# Reading a nanobody's interface with DifB

The nanobody covers a patch of strands and loops on the DifB protein, where exposed aromatic side chains lie among lysines and glutamates.

Target sequence, possibly a single domain of DifB: MPDATDKPGPKPKKPSRAAVAKWERVRAFALDLPGATEEFPWGESVAKIHKKVFVFLGVADGSYPLGVTVKLTDEVTHTHALTAPGAEPAGYGLGRSGWVRIPLEEKGAPSAELLCDWVEESYRTIAPKKRVAELDDTRSG

Starting nanobody: QLQLVESGGGLVQAGGSMRLSCAASRNFDAIGMGWHRQAPGKQRELVAKIFLNAINYADSVKGRFTISRDNTKNTVYLQMNSLKVEDTAVYYCAALLDYTLPIYWGQGTQVTVSS

Folding the sequences together gives this model.
């Protein structure tokens, strides 16, 4: 039946202010790590160290769901991250390499503090030893 | 050298359908694959992409075009339905390989939609 009015599929939801604020804290933390730079492949934010991405930050403009993707190769940490609501191994085979996508808009999403801990662990896994040593030198005890 | 090879282009009447394929010349991991197009006198524009876990479409093709990938990896398709004359363009496959982020482009395949 009808020539019902063309209904587009659900629009991406505008992320909540709380989710955007959490995302901004994580992005700021990532970019403050020694030697980190930001690039925008296909318009989506990534943080890199040297020549390698250590966190995929996506976009916060509502064009698709807000989330971050980090590399967590320690088994305990990886399993913990996968318990976050909506978390899943990253696509394109990255999941087999320890990458986990963590949605930020789900009820019960991890705190900014926990997300930043996971970003730092991803950085430590990927960054050259020299950069990790620089990070260790700046930590206050 | 990695090469991306598009196939499936050609001439089609408005309202018709066409399926483009893009295959890599060798096995590789990609973090994203997608389709761009360039009409005469215009800049190349994104049509559809799969990047990590997300699929995006240009507004002009939403509901008409569908991007998909083969589970055997490194092959991406673009199903184009309800084609319009304004869809006439050279269609380019693109791949974003790994976290060092190089973008590779295919040679392009012509799609011509006649009224």
């Amino acid at each position: 039946m009808p020539d019902a009015t063309d209904k587009p599929g659900p629009k991406p939801k505008k992320p909540s202010r709380a989710a955007v604020a959490k995302w901004e804290r994580v992005r700021a933390f990532a970019l403050d790590l020694p030697g980190a730079t930001e690039e925008f492949p296909w318009g989506e934010s990534v943080a890199k160290i040297h020549k390698k991405v250590f966190v995929f930050l996506g976009v916060a403009d509502g064009s698709y769901p807000l989330g971050v993707t980090v590399k967590l190769t320690d088994e305990v940490t990886h399993t913990h991250a996968l318990t976050a609501p909506g978390a899943e191994p990253a696509g394109y085979g990255l999941g087999r390499s320890g990458w986990v996508r963590i949605p930020l808009e789900e009820k019960g999403a991890p705190s900014a503090e926990l997300l930043c801990d996971w970003v730092e662990e991803s950085y430590r896994t990927i960054a050259p030893k020299k950069r990790v040593a620089e990070l260790d030198d700046t930590r206050s005890g | 050298q990695l090469q991306l090879v598009e196939s499936g282009g050609g001439l089609v009447q408005a309202g018709g359908s066409m399926r483009l394929s893009c295959a890599a010349s060798r096995n590789f991991d990609a973090i994203g694959m997608g389709w761009h197009r360039q009409a005469p006198g215009k800049q190349r524009e994104l049509v559809a992409k799969i990047f990590l876990n997300a699929i995006n479409y240009a507004d002009s093709v939403k509901g008409r075009f569908t991007i998909s990938r083969d589970n055997t990896k490194n092959t991406v398709y673009l199903q184009m339905n309800s084609l319009k004359v304004e869809d006439t363009a050279v269609y380019y496959c693109a791949a974003l390989l790994d976290y060092t982020l190089p973008i590779y482009w295919g040679q392009g395949t012509q799609v011509t939609v006649s009224s």

Initially, binder H36, K49, F51 and A94 gather around target W42, and binder K49 forms a salt bridge with target E44. Binder I31, F51 and L52 meet target F56, while binder I50 and R69 rest against target Y92.

Structures and outcomes here are all computed, so each verdict comes from a prediction rather than an experiment. Each step is compared with its parent, the best design so far.

## Step 1: T to Y at position 100

Q: Binder T100, in CDR3, only grazes target K51. What does tyrosine do here?

A: Predicted affinity is lower, so the parent stays. The variant has no reliable modelled pose, which leaves the cause open.

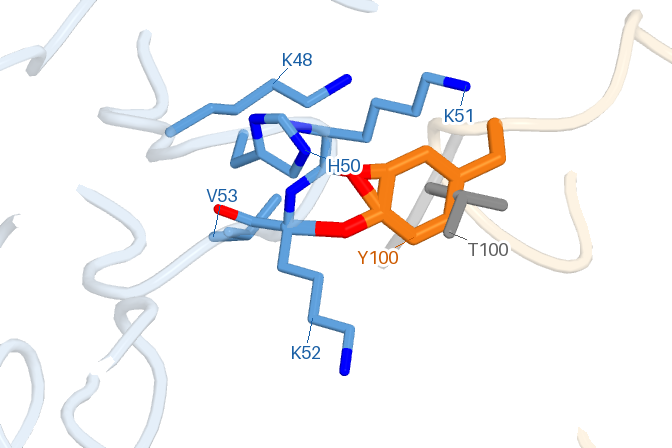
T to Y at position 100 near target K48, K51 and K52, with the old side chain gray, the new one orange and target residues blue. The close-ups each come from a single predicted structure, whose polar contacts are dashed; the description keeps to bonds found in a majority of the models.

## Step 2: F to V at position 28, G to A at position 32

Q: In CDR1, binder F28 has no lasting target contact, and G32 brushes target W42 and Y92. How does this pair fare?

A: It ranks worse and is dropped. No dependable pose emerges, and neither replacement can be blamed separately.

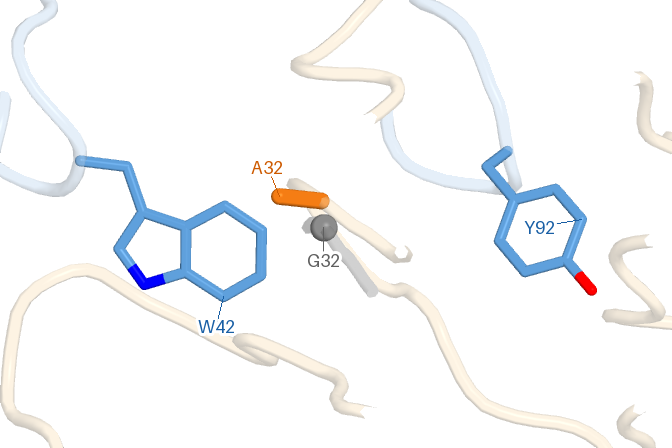
G to A at position 32, beside target W42 and Y92.

## Step 3: A to Y at position 94, T to D at position 100

Q: In CDR3, binder A94 sits against target W42, and T100 skims target K51. What follows from adding a ring and a negative charge?

A: Predicted binding is much weaker, and the parent stands. The pose is uncertain. Tyrosine might crowd target W42, but the aspartate could also be responsible.

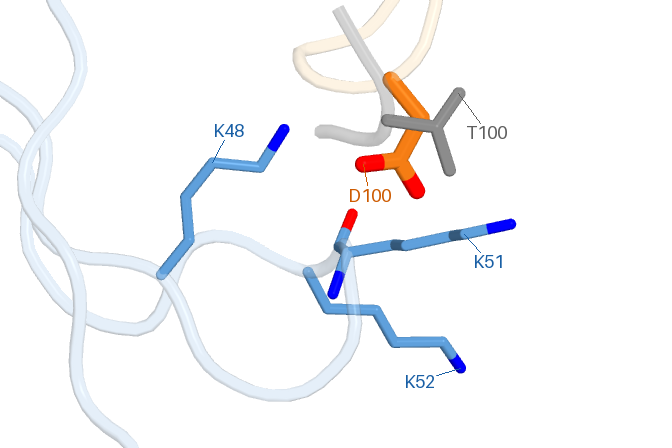
T to D at position 100, with target K48, K51 and K52.

## Step 4: N to Q at position 53

Q: Binder N53, in CDR2, hydrogen-bonds to target E88. What if its amide reaches one carbon farther?

A: The variant is expected to be a weaker binder and is set aside. It cannot be placed reliably, though the result suggests that side-chain length matters here.

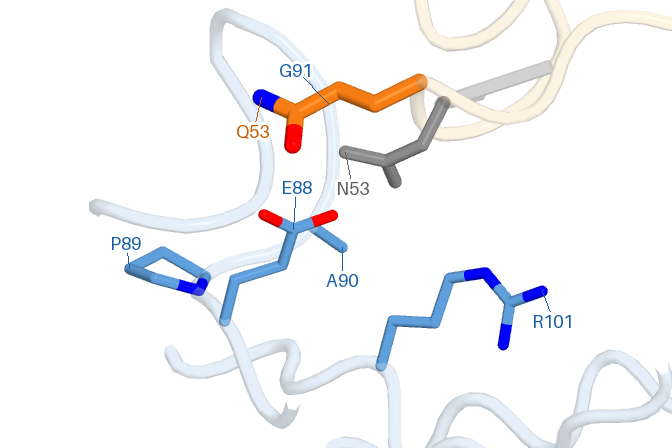
N to Q at position 53, near target E88, A90 and R101.

## Step 5: G to Y at position 32

Q: Binder G32 lightly touches target W42 and Y92. How does another aromatic ring fare beside them?

A: Predicted affinity is far lower, and glycine stays. There is no trustworthy pose, but too little room for a ring is a plausible explanation.

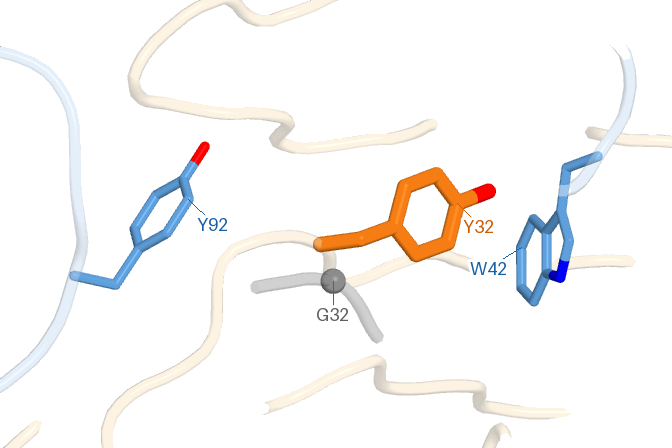
G to Y at position 32, with target W42 and Y92.

## Step 6: G to I at position 32, N to R at position 53

Q: Binder G32 grazes target W42 and Y92, while binder N53 bonds to target E88. What happens when both grow?

A: The design ranks far worse and is discarded. Its placement is unresolved, and either crowding or a lost hydrogen bond could contribute.

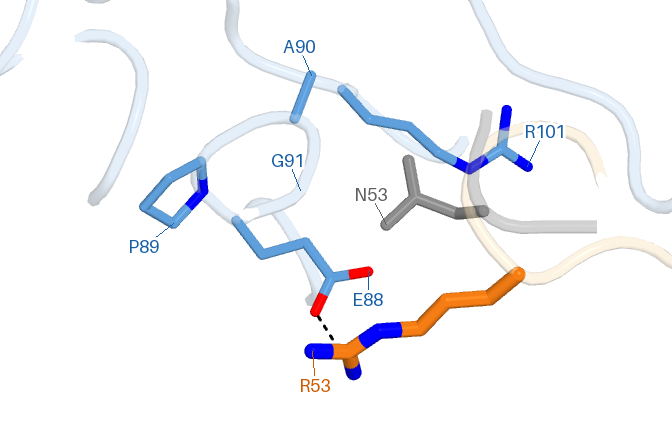
N to R at position 53, beside target E88 and R101.

## Step 7: L to I at position 96

Q: Binder L96, in CDR3, just reaches target P41 and W42. Does moving its branch point matter?

A: Predicted binding is essentially unchanged, so leucine stays. Binder I96 settles against target W42, binder N56 meets target Y64, and the backbone of binder T100 hydrogen-bonds to target K48. These added contacts bring no clear benefit.

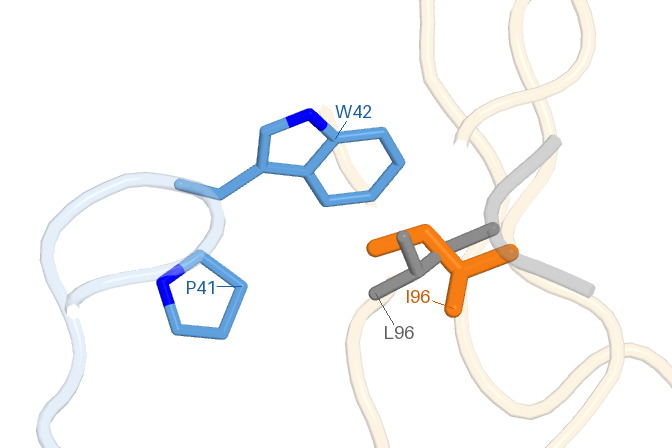
L to I at position 96, with target P41 and W42.

## Step 8: N to V at position 53, L to A at position 101

Q: Binder N53 bonds to target E88, and binder L101, in CDR3, leans on target P41. What comes of removing the amide and shortening the leucine?

A: Predicted binding is reduced, and the parent is retained. With no credible pose, the loss of either contact remains a possible cause.

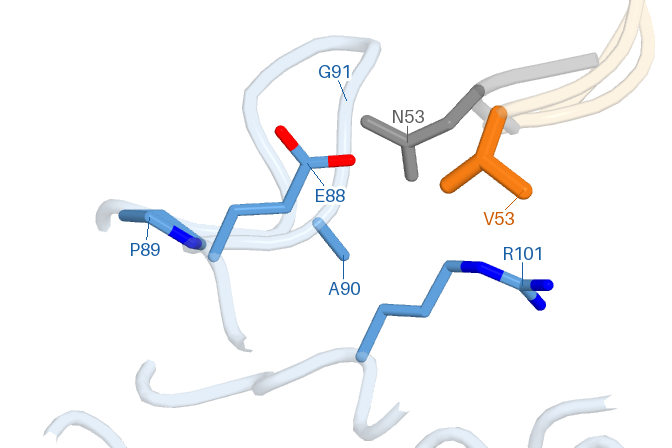
N to V at position 53, overlaid on the parent's pose near target E88 and R101.

## Step 9: D to Y at position 98

Q: Binder D98, in CDR3, makes no consistent target contact. What does tyrosine change?

A: Predicted affinity is much higher, and this design becomes the parent. Binder Y98 lies against target W99. The backbone of binder M33 gains a hydrogen bond to target Y92, and binder L96 meets target P41, although binder Y99 leaves target V53. The likely benefit is an aromatic contact in place of an idle charge.

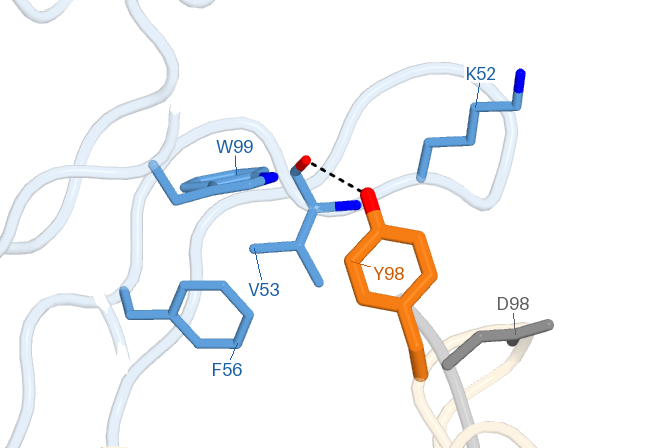
D to Y at position 98, near target F56 and W99.

## Step 10: G to Y at position 32, L to F at position 52

Q: Binder G32 brushes target W42 and Y92, and binder L52, in CDR2, contacts target F56. How do two more rings fare?

A: This variant is expected to be a far weaker binder and is dropped. Its pose is unclear. Tyrosine at position 32 was costly alone in step 5, so phenylalanine need not be the cause.

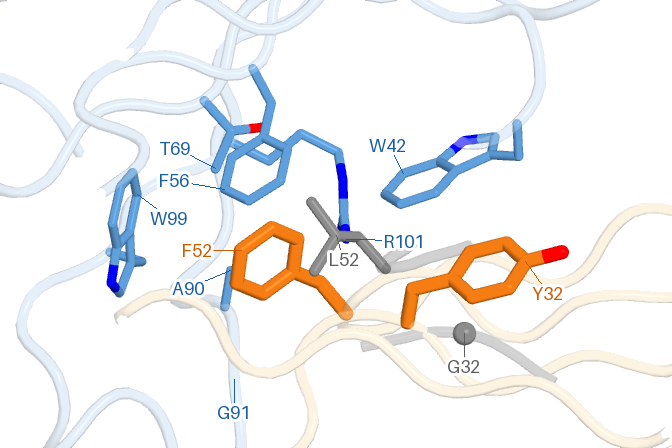
L to F at position 52 and G to Y at position 32, with target W42, F56 and T69.

## Step 11: N to E at position 53

Q: In this parent, binder N53 hydrogen-bonds to target E88 and the backbone of target P89 and G91, and touches target A90 and R101. What does glutamate do?

A: Predicted binding is sharply reduced, so asparagine remains. Binder E53 touches target R101 and forms a salt bridge with it, but loses the hydrogen bonds. That network probably outweighs the new pairing, and target E88 may repel the acid.

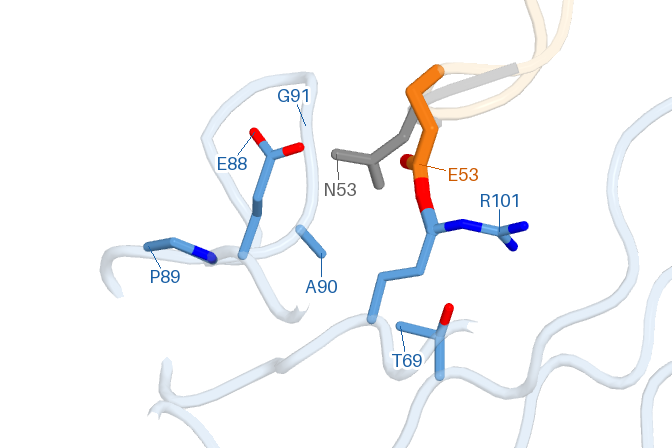
N to E at position 53, among target E88, P89, G91 and R101.

## Step 12: T to K at position 100

Q: Binder T100 makes glancing contact with target K48 and K51. What is the effect of lysine?

A: It ranks far worse, and threonine is kept. Binder K100 finds no stable partner, though binder N56 gains contact with target Y64. Repulsion from the target lysines is plausible, but neutral tyrosine also lost ground, so size may matter too.

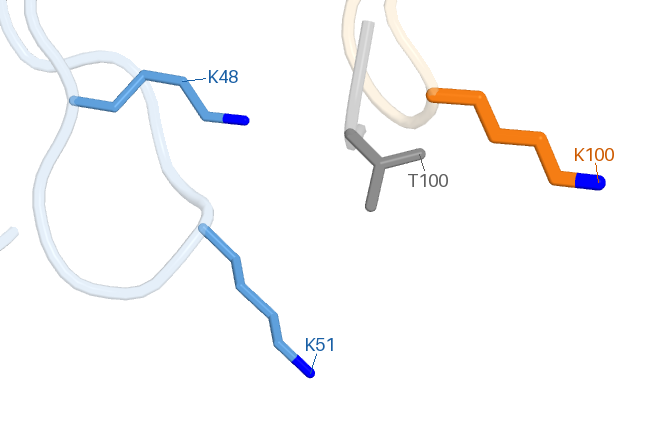
T to K at position 100, beside target K48 and K51.

## Step 13: A to S at position 54, Y to Q at position 99

Q: Binder A54, in CDR2, rests on target Y64, while binder Y99, in CDR3, now only skims target K51. How do these polar replacements fare?

A: Predicted binding is stronger, and both carry forward. Binder S54 only grazes target Y64, but binder Q99 lies against target K52 and makes a backbone-to-backbone hydrogen bond with target V53. Binder L101 also reaches target F56. Better seating of CDR3 may explain the gain, although neither replacement is tested alone.

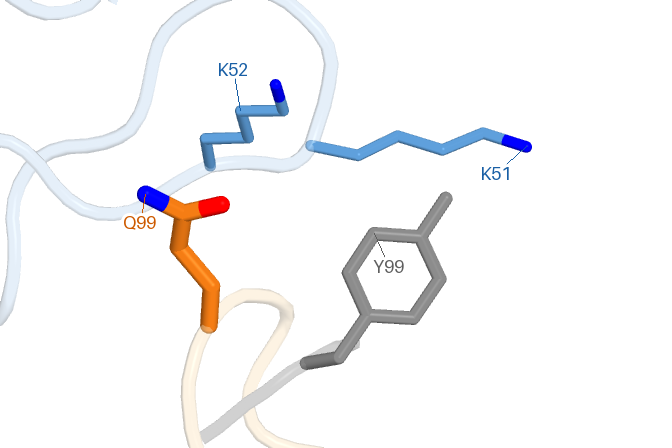
Y to Q at position 99, with target K51 and K52.

## Step 14: G to A at position 32

Q: Binder G32 still has only slight contact with target W42 and Y92. What does one methyl group do by itself?

A: Predicted binding is improved, giving a new parent. Binder A32 nestles against target W42. The backbone of binder I50 bonds to target Y92, and binder L52 and N53 press against target T69 and E88, respectively. Binder I31 loses target F56, and binder L101 loses target V53.

A methyl seems to fill a space too small for larger groups. The loss in step 2 may therefore reflect position 28, though the parent differed.

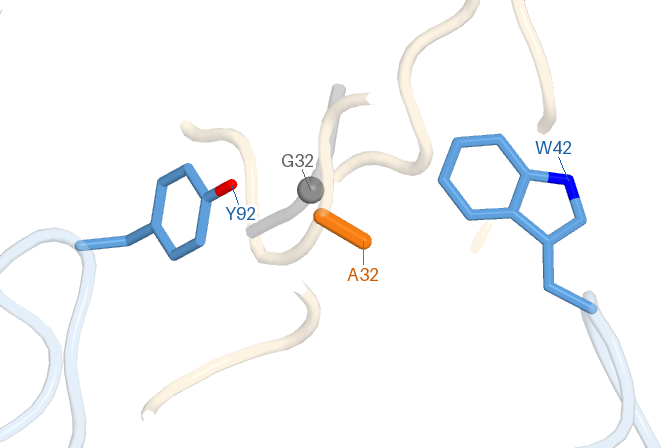
G to A at position 32, near target W42 and Y92.

## Step 15: Y to F at position 98, L to G at position 101

Q: Binder Y98 contacts target L94 and W99, hydrogen-bonding to the latter. Binder L101 lies against target V46, K48 and F56. What follows from trimming both?

A: Predicted affinity is lower, and the parent stays. Binder F98 touches target F56, L94 and W99 without the hydrogen bond, while binder G101 holds no steady contact. Binder Q99 loses its bond to target V53, and binder T100 releases target K48 and K51. New contacts from binder I31, N71 and Q99 to target F56, D3 and K48, respectively, apparently fail to compensate. Either replacement could be loosening CDR3.

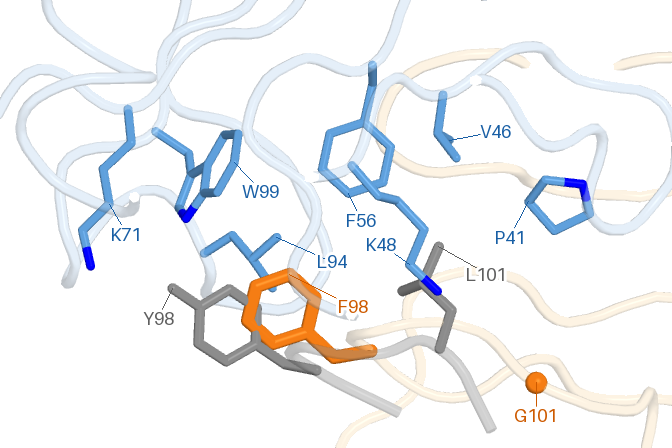
Y to F at position 98 and L to G at position 101, with target V46, K48, F56, L94 and W99.

## The resulting design

The best design comes from step 14 and ranks far better than the start, with a confidently predicted interface. It carries G to A at position 32, A to S at position 54, D to Y at position 98 and Y to Q at position 99.

Final sequence: QLQLVESGGGLVQAGGSMRLSCAASRNFDAIAMGWHRQAPGKQRELVAKIFLNSINYADSVKGRFTISRDNTKNTVYLQMNSLKVEDTAVYYCAALLYQTLPIYWGQGTQVTVSS

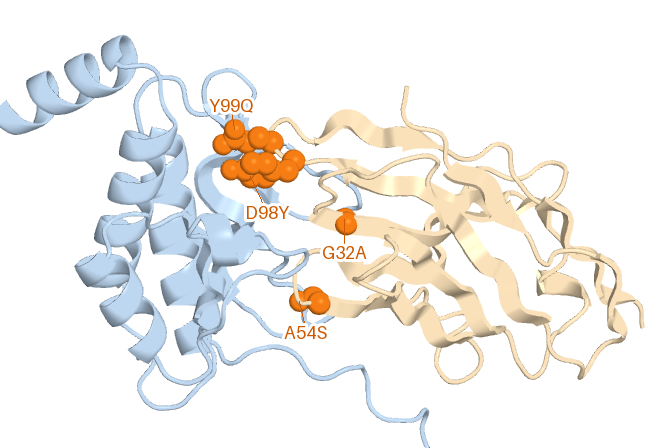
The final complex, with DifB pale blue, the nanobody pale orange and side chains that differ from the start as orange spheres.

## What DifB wants from a binder

The predictions favor close coverage of the target's aromatic residues. Binder H36, K49, F51, A94 and L96 surround target W42, where alanine suits binder position 32. Binder F51, L52 and L101 cover target F56, the backbones of binder M33 and I50 bond to target Y92, and tyrosine at binder position 98 engages target W99.

Among polar contacts, they favor asparagine at binder position 53, whose short amide fits the target loop from E88 to G91. Binder Q99, introduced together with S54, and T100 supply backbone bonds to target V53 and K48.

The predictions argue against bulk at binder position 32, longer or acidic side chains at 53, tyrosine or lysine at 100, and trimming positions 98 and 101 together.